# Substitutions in a minibinder against N-alpha-acetyltransferase 40

The target is N-alpha-acetyltransferase 40 from Bdelloidea, and the sequence shown may be one domain of it. Its binding site combines tyrosine-rich strands with acidic loops and neighbouring helices.

Target sequence: MKKSRKLVEHAKHLSSSDLYNFILHSNKYIPNNYQIKIYHARELSNEYQKQIIELFEMNMKILYEQSNDGYNFDEKQNELFSNQSRYLLILSSNNLLLAFAHFRFDIDYGSRVLYLYELQVNKNYQGQGLGQWIVEQMKLFCQKTQMLKIILTVYKINKKAIDFYMKKCQFEIDITDPSDEHVDYIILSFTL

Starting design, an 88-residue minibinder: MEIRYKRAVKAAKETLKELIKKSKNPELIESLKDLIENGTPDELDLANFYIRYLNGKTNNTGRLKKLKENFPERFNEIEAILEEAMKE

In silico complex, binder last:
Amino acid sequence: MKKSRKLVEHAKHLSSSDLYNFILHSNKYIPNNYQIKIYHARELSNEYQKQIIELFEMNMKILYEQSNDGYNFDEKQNELFSNQSRYLLILSSNNLLLAFAHFRFDIDYGSRVLYLYELQVNKNYQGQGLGQWIVEQMKLFCQKTQMLKIILTVYKINKKAIDFYMKKCQFEIDITDPSDEHVDYIILSFTL
Amino acid sequence: MEIRYKRAVKAAKETLKELIKKSKNPELIESLKDLIENGTPDELDLANFYIRYLNGKTNNTGRLKKLKENFPERFNEIEAILEEAMKE
């Protein structure tokens, strides 16, 4: 517990430049003409915040409305732009947001984790491997920070996302998943 | 993270407050208040599951076993508090 708390605290104090340098030194490839940016949420411009909200809503608002949670804009905005939130953005050469990850380093059931709060890819840019590339960077961040796993929540009705994480990214149902509680979500994880 | 636990945390806190109202044991009341005020989302998620288990609202012995085996320190802390509270 104390070791896990110390490692998570260290990861939380890594700068955006520190995380970017992990990617730079890894020889991971992304298509030419795209930009990669790493931010704490507090470093996001108003324009990038707007594009993040718009992309999230385009992909997810209807799914939230169909869920037991419903969609609450103010709660989601507070979650997306919390002081704890970290971002990886993929942008076009013209600064159009193509994809983003919202992630946090945290303790979950006593385990040190990277919690992937959001992974969103603009629908016109899906099928190019952007989502999978982002997941590979999350795995790299876990390796560099000694996190035990990536963990996330996904609505059961979101079959496309479930297939992506389980079939393309080798995620499994997490041992903390409530499985028999008849809830409308599942917990997935990838263990390092 | 907050989305994962939102419902469980709310349910756990409501039940813990009811257990406080029924208890005459000052040490137990203090432990329950500490869990409400200082419990992490995962602790309250676990408390919600165990309360449901003790009340017969779930019979998921498999999940209970997995949680005990993989998170024994966390589970044992919550178990001890809740079993004492449910005796009253």
């Amino acid at each position: 517990m104390k070791k896990s708390r110390k490692l998570v605290e260290h990861a939380k104090h890594l700068s955006s430049s520190d995380l970017y340098n992990f990617i730079l030194h890894s020889n991971k490839y992304i298509p030419n003409n795209y930009q990669i940016k790493i931010y704490h949420a507090r470093e996001l411009s108003n324009e990038y915040q707007k594009q993040i909200i718009e992309l999230f809503e385009m992909n997810m608002k209807i799914l939230y409305e169909q869920s037991n949670d419903g969609y609450n804009f103010d709660e989601k905005q507070n979650e997306l732009f919390s002081n704890q939130s970290r971002y990886l953005l993929i942008l076009s050469s013209n600064n159009l947001l193509l994809a983003f990850a919202h992630f946090r380093f945290d303790i979950d059931y006593g385990s040190r984790v990277l919690y992937l709060y959001e992974l969103q890819v603009n629908k016109n840019y899906q099928g190019q491997g952007l989502g999978q590339w982002i997941v590979e960077q999350m795995k790299l961040f876990c390796q560099k920070t000694q996190m035990l796993k990536i963990i996330l929540t996904v609505y059961k009705i979101n079959k496309k996302a479930i297939d992506f994480y389980m079939k393309k990214c080798q995620f499994e149902i997490d041992i903390t998943d409530p499985s028999d509680e008849h809830v409308d979500y599942i917990i997935l994880s990838f263990t390092l | 993270m907050e989305i994962r636990y939102k419902r469980a945390v709310k349910a756990a806190k409501e039940t813990l407050k009811e257990l406080i109202k029924k208890s005459k044991n000052p040490e137990l009341i203090e432990s329950l208040k500490d869990l409400i005020e200082n419990g992490t989302p995962d602790e309250l998620d676990l408390a919600n599951f165990y309360i449901r288990y003790l009340n017969g609202k779930t019979n998921n012995t498999g999940r209970l076993k997995k949680l005990k085996e993989n998170f024994p320190e966390r589970f044992n802390e919550i178990e001890a508090i809740l079993e004492e509270a449910m005796k009253e």

All structures and outcomes described here are model predictions, untested by experiment.

In the starting design, binder Arg4, Lys6 and Arg7 form salt bridges with target Asp108, Glu75 and the Asp69/Asp184 pair, respectively. Binder Asp42, Asp45, Leu46, Leu67 and Phe71 gather around target Tyr109, while binder Arg63 and Asn70 meet the target loop spanning Ile175 to Pro178.

## Glu2→Pro

Glu2→Pro is a predicted gain for binding. In the binder's N-terminal loop, glutamate only grazes target Tyr117, whereas proline rests against both Tyr115 and Tyr117. Its nonpolar ring plausibly suits these aromatic surfaces better than a carboxylate does. Binder Tyr5 also gains contact with target Tyr109, although Arg4 loses its salt bridge. Pro2 is carried forward.

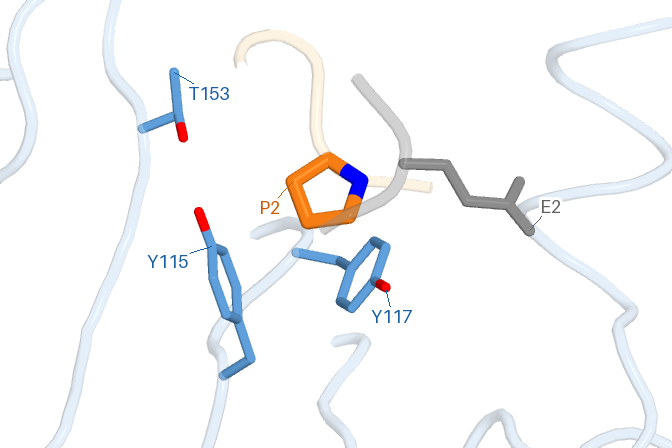
Glu2→Pro, with the old side chain gray, the new one orange, and target Tyr115, Tyr117 and Thr153 blue. Dashes in these pictures mark polar contacts in a single prediction; the text counts only contacts that most of the models share.

## Arg4→Met

Arg4→Met gives a worse predicted binder. Arginine, also in the N-terminal loop, hydrogen-bonds to target Thr176 and lies against Tyr185 and Ile187. Methionine settles instead among target Tyr64, Thr153 and Tyr155 as the pose shifts, and binder Pro2 leaves its tyrosines. Losing arginine's hydrogen-bond donors probably releases an anchor.

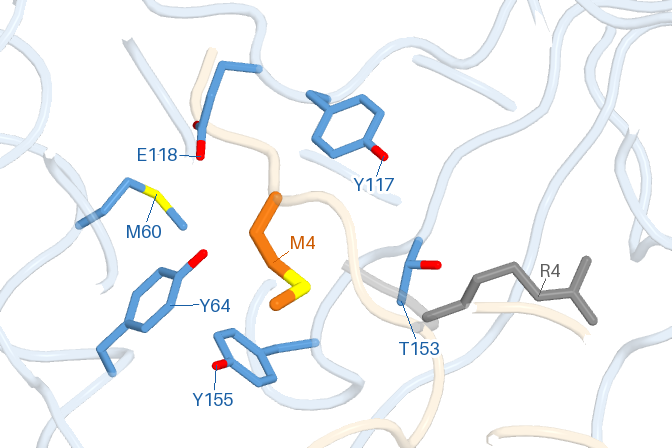
Arg4→Met near target Tyr64, Thr153 and Tyr155, with the old binder laid onto the new pose.

## Met1→Lys

The Met1→Lys variant is predicted to bind far more weakly than the best design so far. The binder's first residue lightly contacts target Glu79 and Tyr117, and with lysine the complex cannot be placed reliably. Such sparse contacts do not explain the loss.

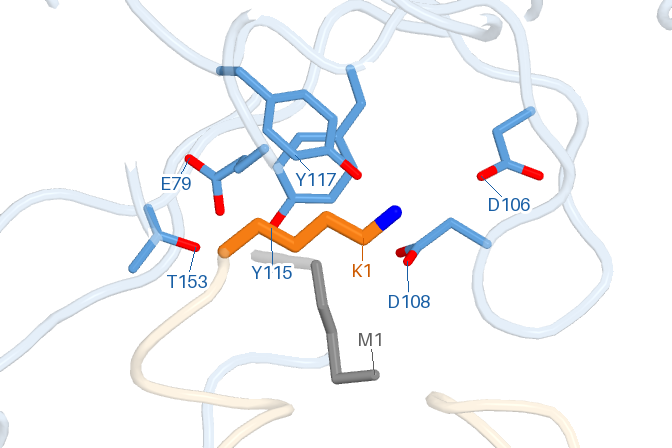
Met1→Lys near target Glu79 and Tyr117, with the variant laid onto the earlier pose.

## Tyr5→Asn and Asp42→Ser

Together, Tyr5→Asn and Asp42→Ser are a large loss for predicted binding. In binder helix 1, Tyr5 hydrogen-bonds to target Asp108 and leans on Tyr109; the shorter asparagine merely brushes Thr153 and Tyr185. Ser42, in helix 3, stays against target Tyr109. The pose shifts and binder Pro2 loses its aromatic contacts. Removal of the Tyr5 ring is a plausible cause, but neither substitution is isolated.

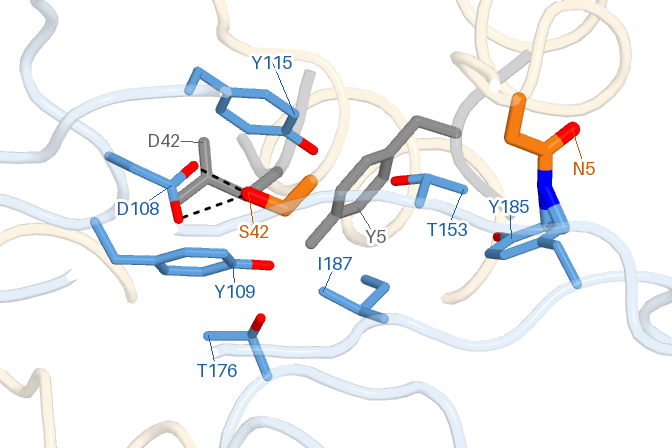
Tyr5→Asn and Asp42→Ser near target Asp108, Tyr109 and Tyr185, with the old binder laid onto the new pose.

## Pro2→Phe and Lys66→Tyr

Pro2→Phe with Lys66→Tyr gives a much worse predicted binder. Beforehand, Pro2 sits against target Tyr115 and Tyr117, and Lys66 in helix 4 skims target Ile175. The variant has no dependable pose. Either bulky ring might be hard to accommodate, and their effects cannot be separated.

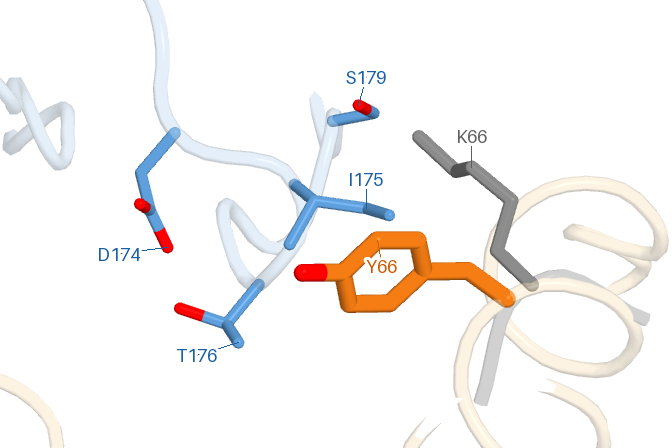
Lys66→Tyr near target Asp174, Ile175 and Thr176, with the variant laid onto the earlier pose.

## Ile3→Pro

The Ile3→Pro variant is a weaker predicted binder than the best design so far. This loop position trades contacts with target Tyr64, Thr153 and Tyr155 for Tyr115 and Tyr117, while binder Arg4 loses its packing against target Thr176 and its bond to that backbone. Consecutive prolines may restrict the loop too tightly.

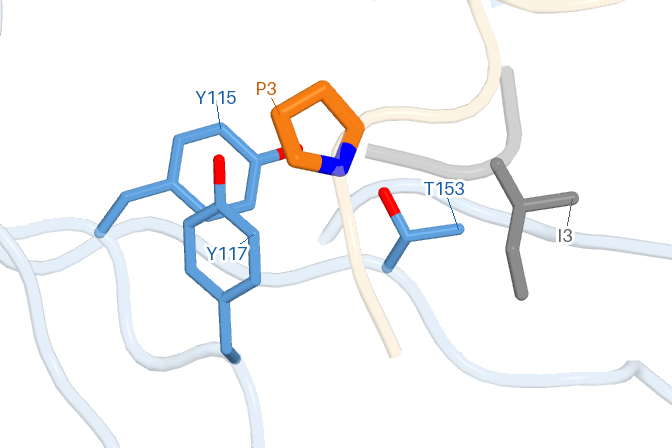
Ile3→Pro near target Tyr115, Tyr117 and Thr153, with the old binder laid onto the new pose.

## Asp42→Ser and Gly62→Lys

Asp42→Ser with Gly62→Lys is a computed gain for binding. Serine preserves aspartate's contact with target Tyr109, including the hydrogen bond to its backbone. Position 62, in helix 4, has no persistent target contact before or after. New hydrogen bonds join binder Arg63 to target Tyr109 and the Arg4 backbone to target Tyr185.

Both substitutions make the binder more positive, which may suit this acidic site, though neither earns the credit alone. Serine's acceptability here also points toward Asn5 as the earlier liability. Both are carried forward.

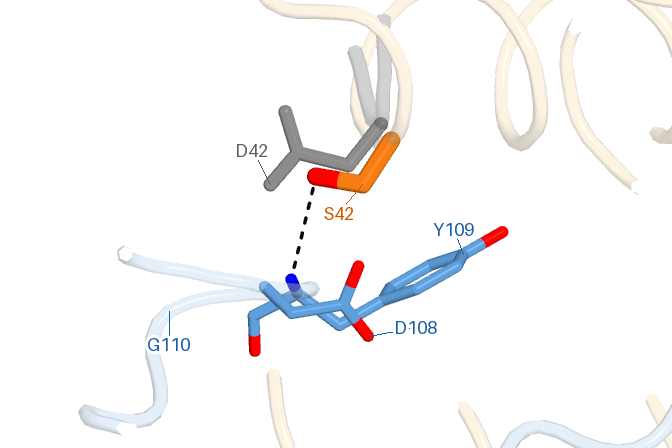
Asp42→Ser beside target Asp108, Tyr109 and Gly110.

## Arg4→Gln and Phe71→Leu

Arg4→Gln with Phe71→Leu yields a much worse binder in the prediction. Glutamine gives up arginine's hydrogen bonds to target Thr176 and bonds to Thr153 in a shifted pose. In the loop after binder helix 4, leucine retains target Tyr109 but loses phenylalanine's reach to Ile175 and Thr176. Both substitutions withdraw from the same target loop, so either could contribute.

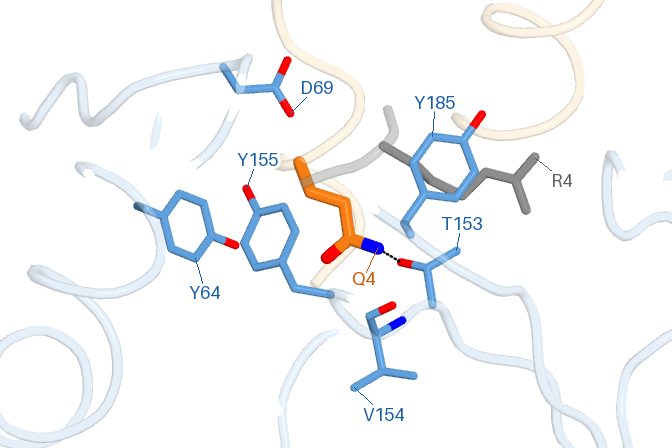
Arg4→Gln near target Thr153 and Tyr185, with the old binder laid onto the new pose.

## Met1→Phe

The Met1→Phe variant is expected to bind far more weakly than the best design so far. Like methionine, phenylalanine makes only glancing contact with target Glu79 and Tyr117, and binder Arg4 even regains its salt bridge to target Asp108. The contacts leave this result unexplained.

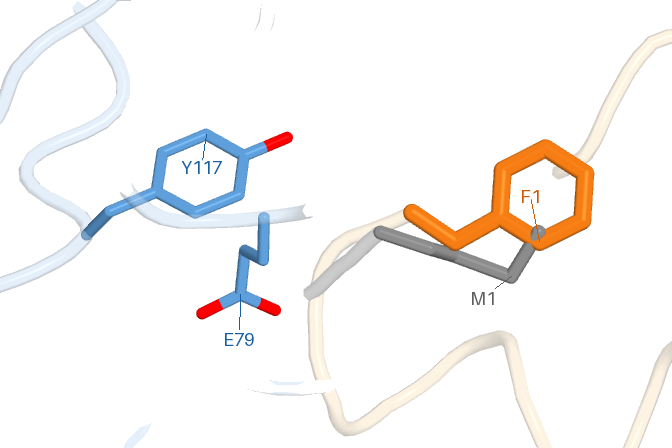
Met1→Phe beside target Glu79 and Tyr117.

## Arg4→Lys

Arg4→Lys is a large predicted loss for binding. Lysine leaves target Thr176 and Ile187, pairing with Asp69 and lying against Tyr155 and Tyr185. As the pose shifts, binder Pro2 loses target Tyr115 and binder Ile3 loses target Tyr64. Positive charge alone appears insufficient; arginine's reach and flat, hydrogen-bonding guanidinium group probably matter.

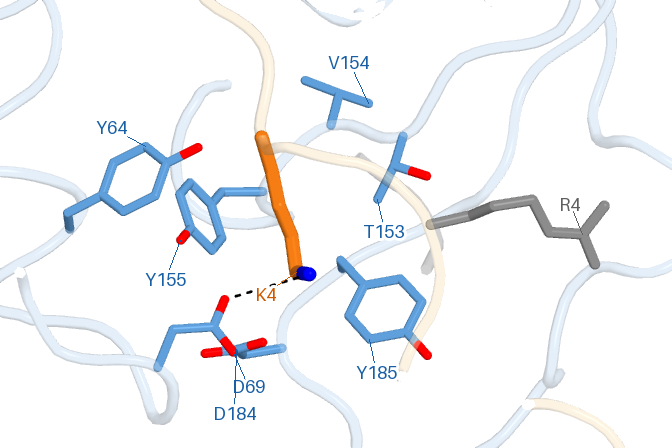
Arg4→Lys near target Asp69, Tyr155 and Tyr185, with the old binder laid onto the new pose.

## Arg4→Phe

Arg4→Phe makes a worse modelled binder. In a different pose, phenylalanine nestles among target Tyr64, Val154, Tyr155 and Tyr185, and its backbone hydrogen-bonds to Thr153. This broad packing apparently fails to compensate for arginine's lost attachment to target Thr176.

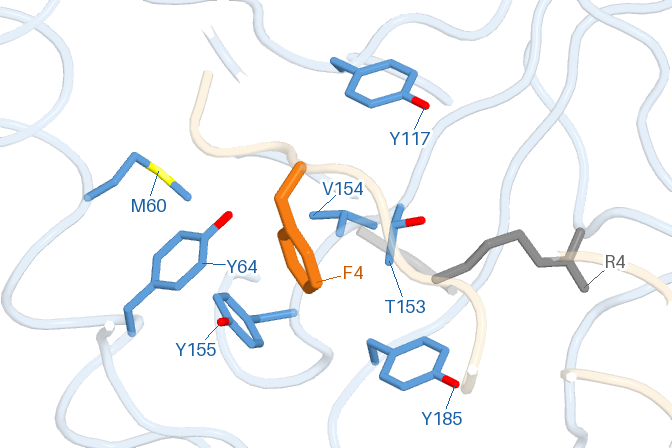
Arg4→Phe near target Tyr64, Thr153, Tyr155 and Tyr185, with the old binder laid onto the new pose.

## Ile3→Tyr

The Ile3→Tyr variant is a stronger predicted binder than the best design so far. Where isoleucine meets target Tyr64, Thr153 and Tyr155, tyrosine takes over Tyr115 and Tyr117 from binder Pro2. The proline now lies against target Thr153, Tyr155 and Tyr185, and binder Met1 gains contacts with target Leu116 and Tyr117, plus a backbone hydrogen bond to Tyr64.

Proline at position 3 reaches the same tyrosine pair without benefit, so the advantage probably comes from aromatic packing and the rearranged N-terminus. Tyr3 is carried forward.

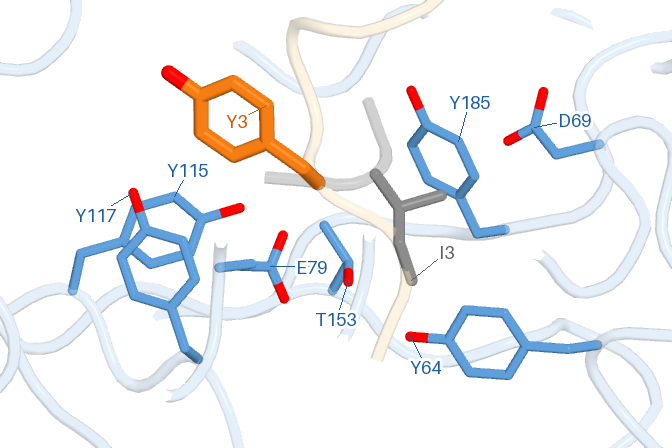
Ile3→Tyr among target Tyr64, Tyr115, Tyr117 and Thr153.

## Arg74→Met

Arg74→Met is a gain for modelled binding. Arginine in binder helix 5 has no lasting contact with the target, whereas methionine reaches target Tyr109. A flexible, nonpolar side chain plausibly extends the binder's hydrophobic enclosure of that ring. Met74 is carried forward.

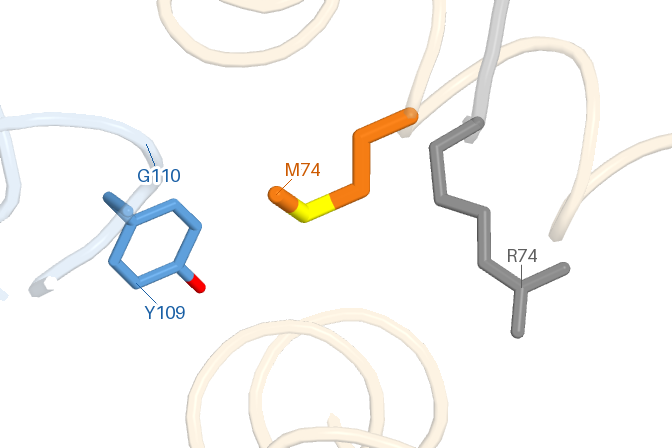
Arg74→Met beside target Tyr109 and Gly110.

## Arg7→Ala and Arg63→Thr

Arg7→Ala with Arg63→Thr produces a worse predicted binder. In helix 1, Arg7 forms salt bridges with target Asp69 and Asp184 and lies along Asn68 and Tyr185; alanine scarcely reaches Asp69. In helix 4, threonine retains only a trace of Arg63's contact with target Pro178. Lost charge pairing and lost packing could both contribute.

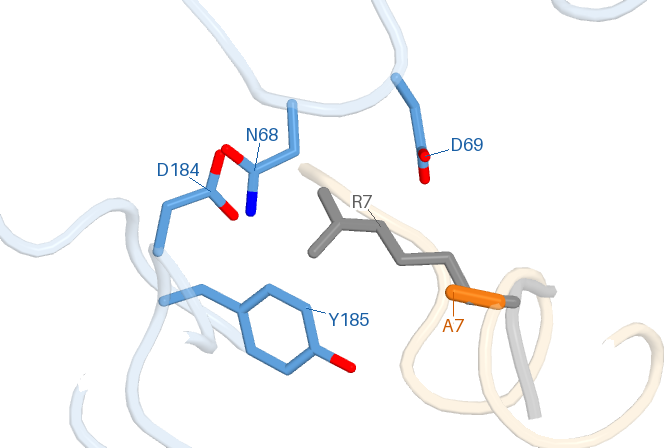
Arg7→Ala near target Asn68, Asp69, Asp184 and Tyr185.

## Arg4→Val

The Arg4→Val variant is computed to bind far more weakly than the best design so far. Arginine at this stage both pairs with target Asp108 and hydrogen-bonds to Thr176. Valine keeps nonpolar contact with target Tyr115 and Ile187 but can supply neither polar interaction. Binder Met1 also loses its packing along target Leu116 to Glu118, suggesting that Arg4 helps position the whole N-terminus.

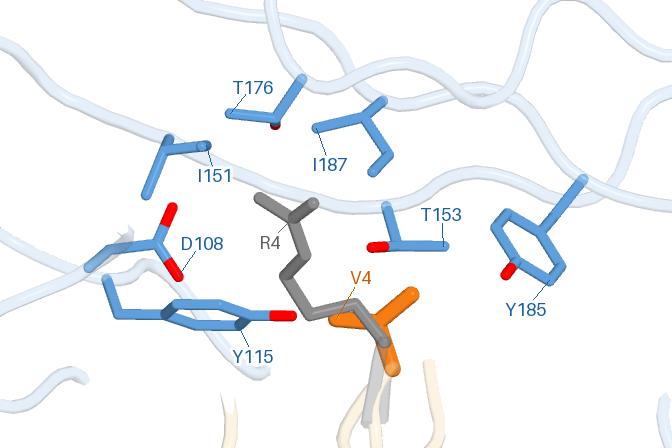
Arg4→Val among target Asp108, Tyr115, Thr176 and Ile187.

## Arg7→Phe and Asp45→Pro

Arg7→Phe with Asp45→Pro is a large computed loss for binding, and no reliable bound arrangement emerges. Phenylalanine cannot reproduce Arg7's salt bridges to target Asp69 and Asp184. Proline removes the Asp45 side chain that hydrogen-bonds to target Tyr109 and may distort binder helix 3. The share due to each is unknown.

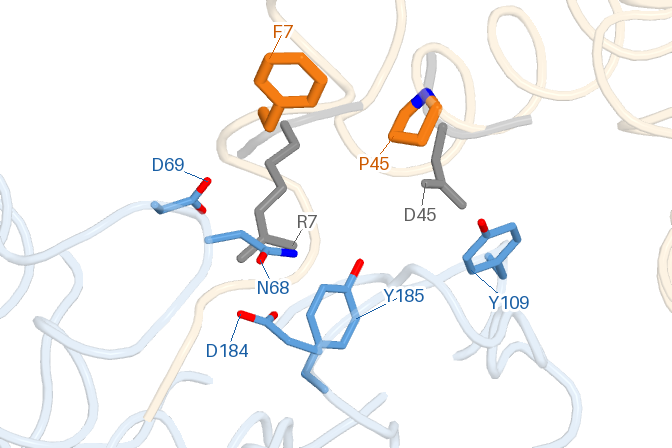
Arg7→Phe and Asp45→Pro near target Asp69, Tyr109 and Asp184, with the variant laid onto the earlier pose.

## Pro2→Ile

Pro2→Ile results in a worse predicted binder. Isoleucine keeps proline's contacts with target Thr153, Tyr155 and Tyr185 and adds Tyr64. However, binder Arg4 loses its salt bridge to target Asp108 and its contacts with Tyr109 and Tyr115. Proline's constrained backbone may help seat Arg4, outweighing the extra local packing.

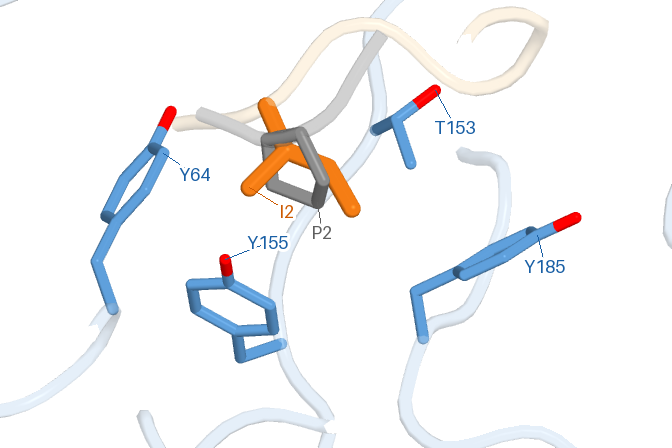
Pro2→Ile among target Tyr64, Thr153, Tyr155 and Tyr185.

## The final design

The best design overall combines Glu2→Pro, Ile3→Tyr, Asp42→Ser, Gly62→Lys and Arg74→Met. It is predicted to bind far better than the starting design, and its interface is modelled with confidence.

Final sequence: MPYRYKRAVKAAKETLKELIKKSKNPELIESLKDLIENGTPSELDLANFYIRYLNGKTNNTKRLKKLKENFPEMFNEIEAILEEAMKE

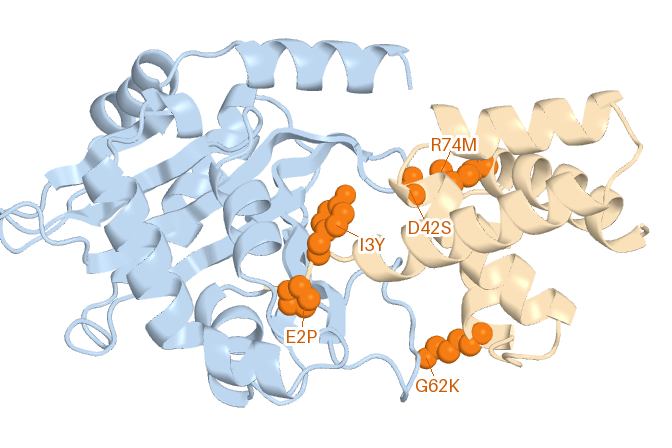
The final complex, with the target pale blue, the binder pale orange and side chains that differ from the start as orange spheres.

## What this target wants from a binder

The predictions favor an N-terminal loop fitted against the target's tyrosine-rich strands: flexible methionine at position 1 along target Leu116 to Glu118, rigid proline at 2 against Thr153, Tyr155 and Tyr185, and aromatic tyrosine at 3 against Tyr115 and Tyr117. At binder position 4 they favor arginine, linking target Asp108 and Thr176, over every replacement tried.

In helix 1, the favored designs keep Tyr5 against target Asp108 and Tyr109, and basic side chains at 6 and 7 facing target carboxylates. Support for positions 5 and 7 comes from paired substitutions, and for position 6 from contacts alone. Target Tyr109 is best surrounded by the binder's nonpolar Leu46, Leu67, Phe71 and Met74, with a hydrogen bond from Asp45. Ser42 and Lys62 are favored as a pair.

The predictions argue against replacing binder Arg4, even with lysine, and against lysine or phenylalanine at position 1, glutamate or isoleucine at 2, and proline at 3. Proline in helix 3 is also suspect. Added packing at one position is a poor trade when it costs Arg4 its polar contacts.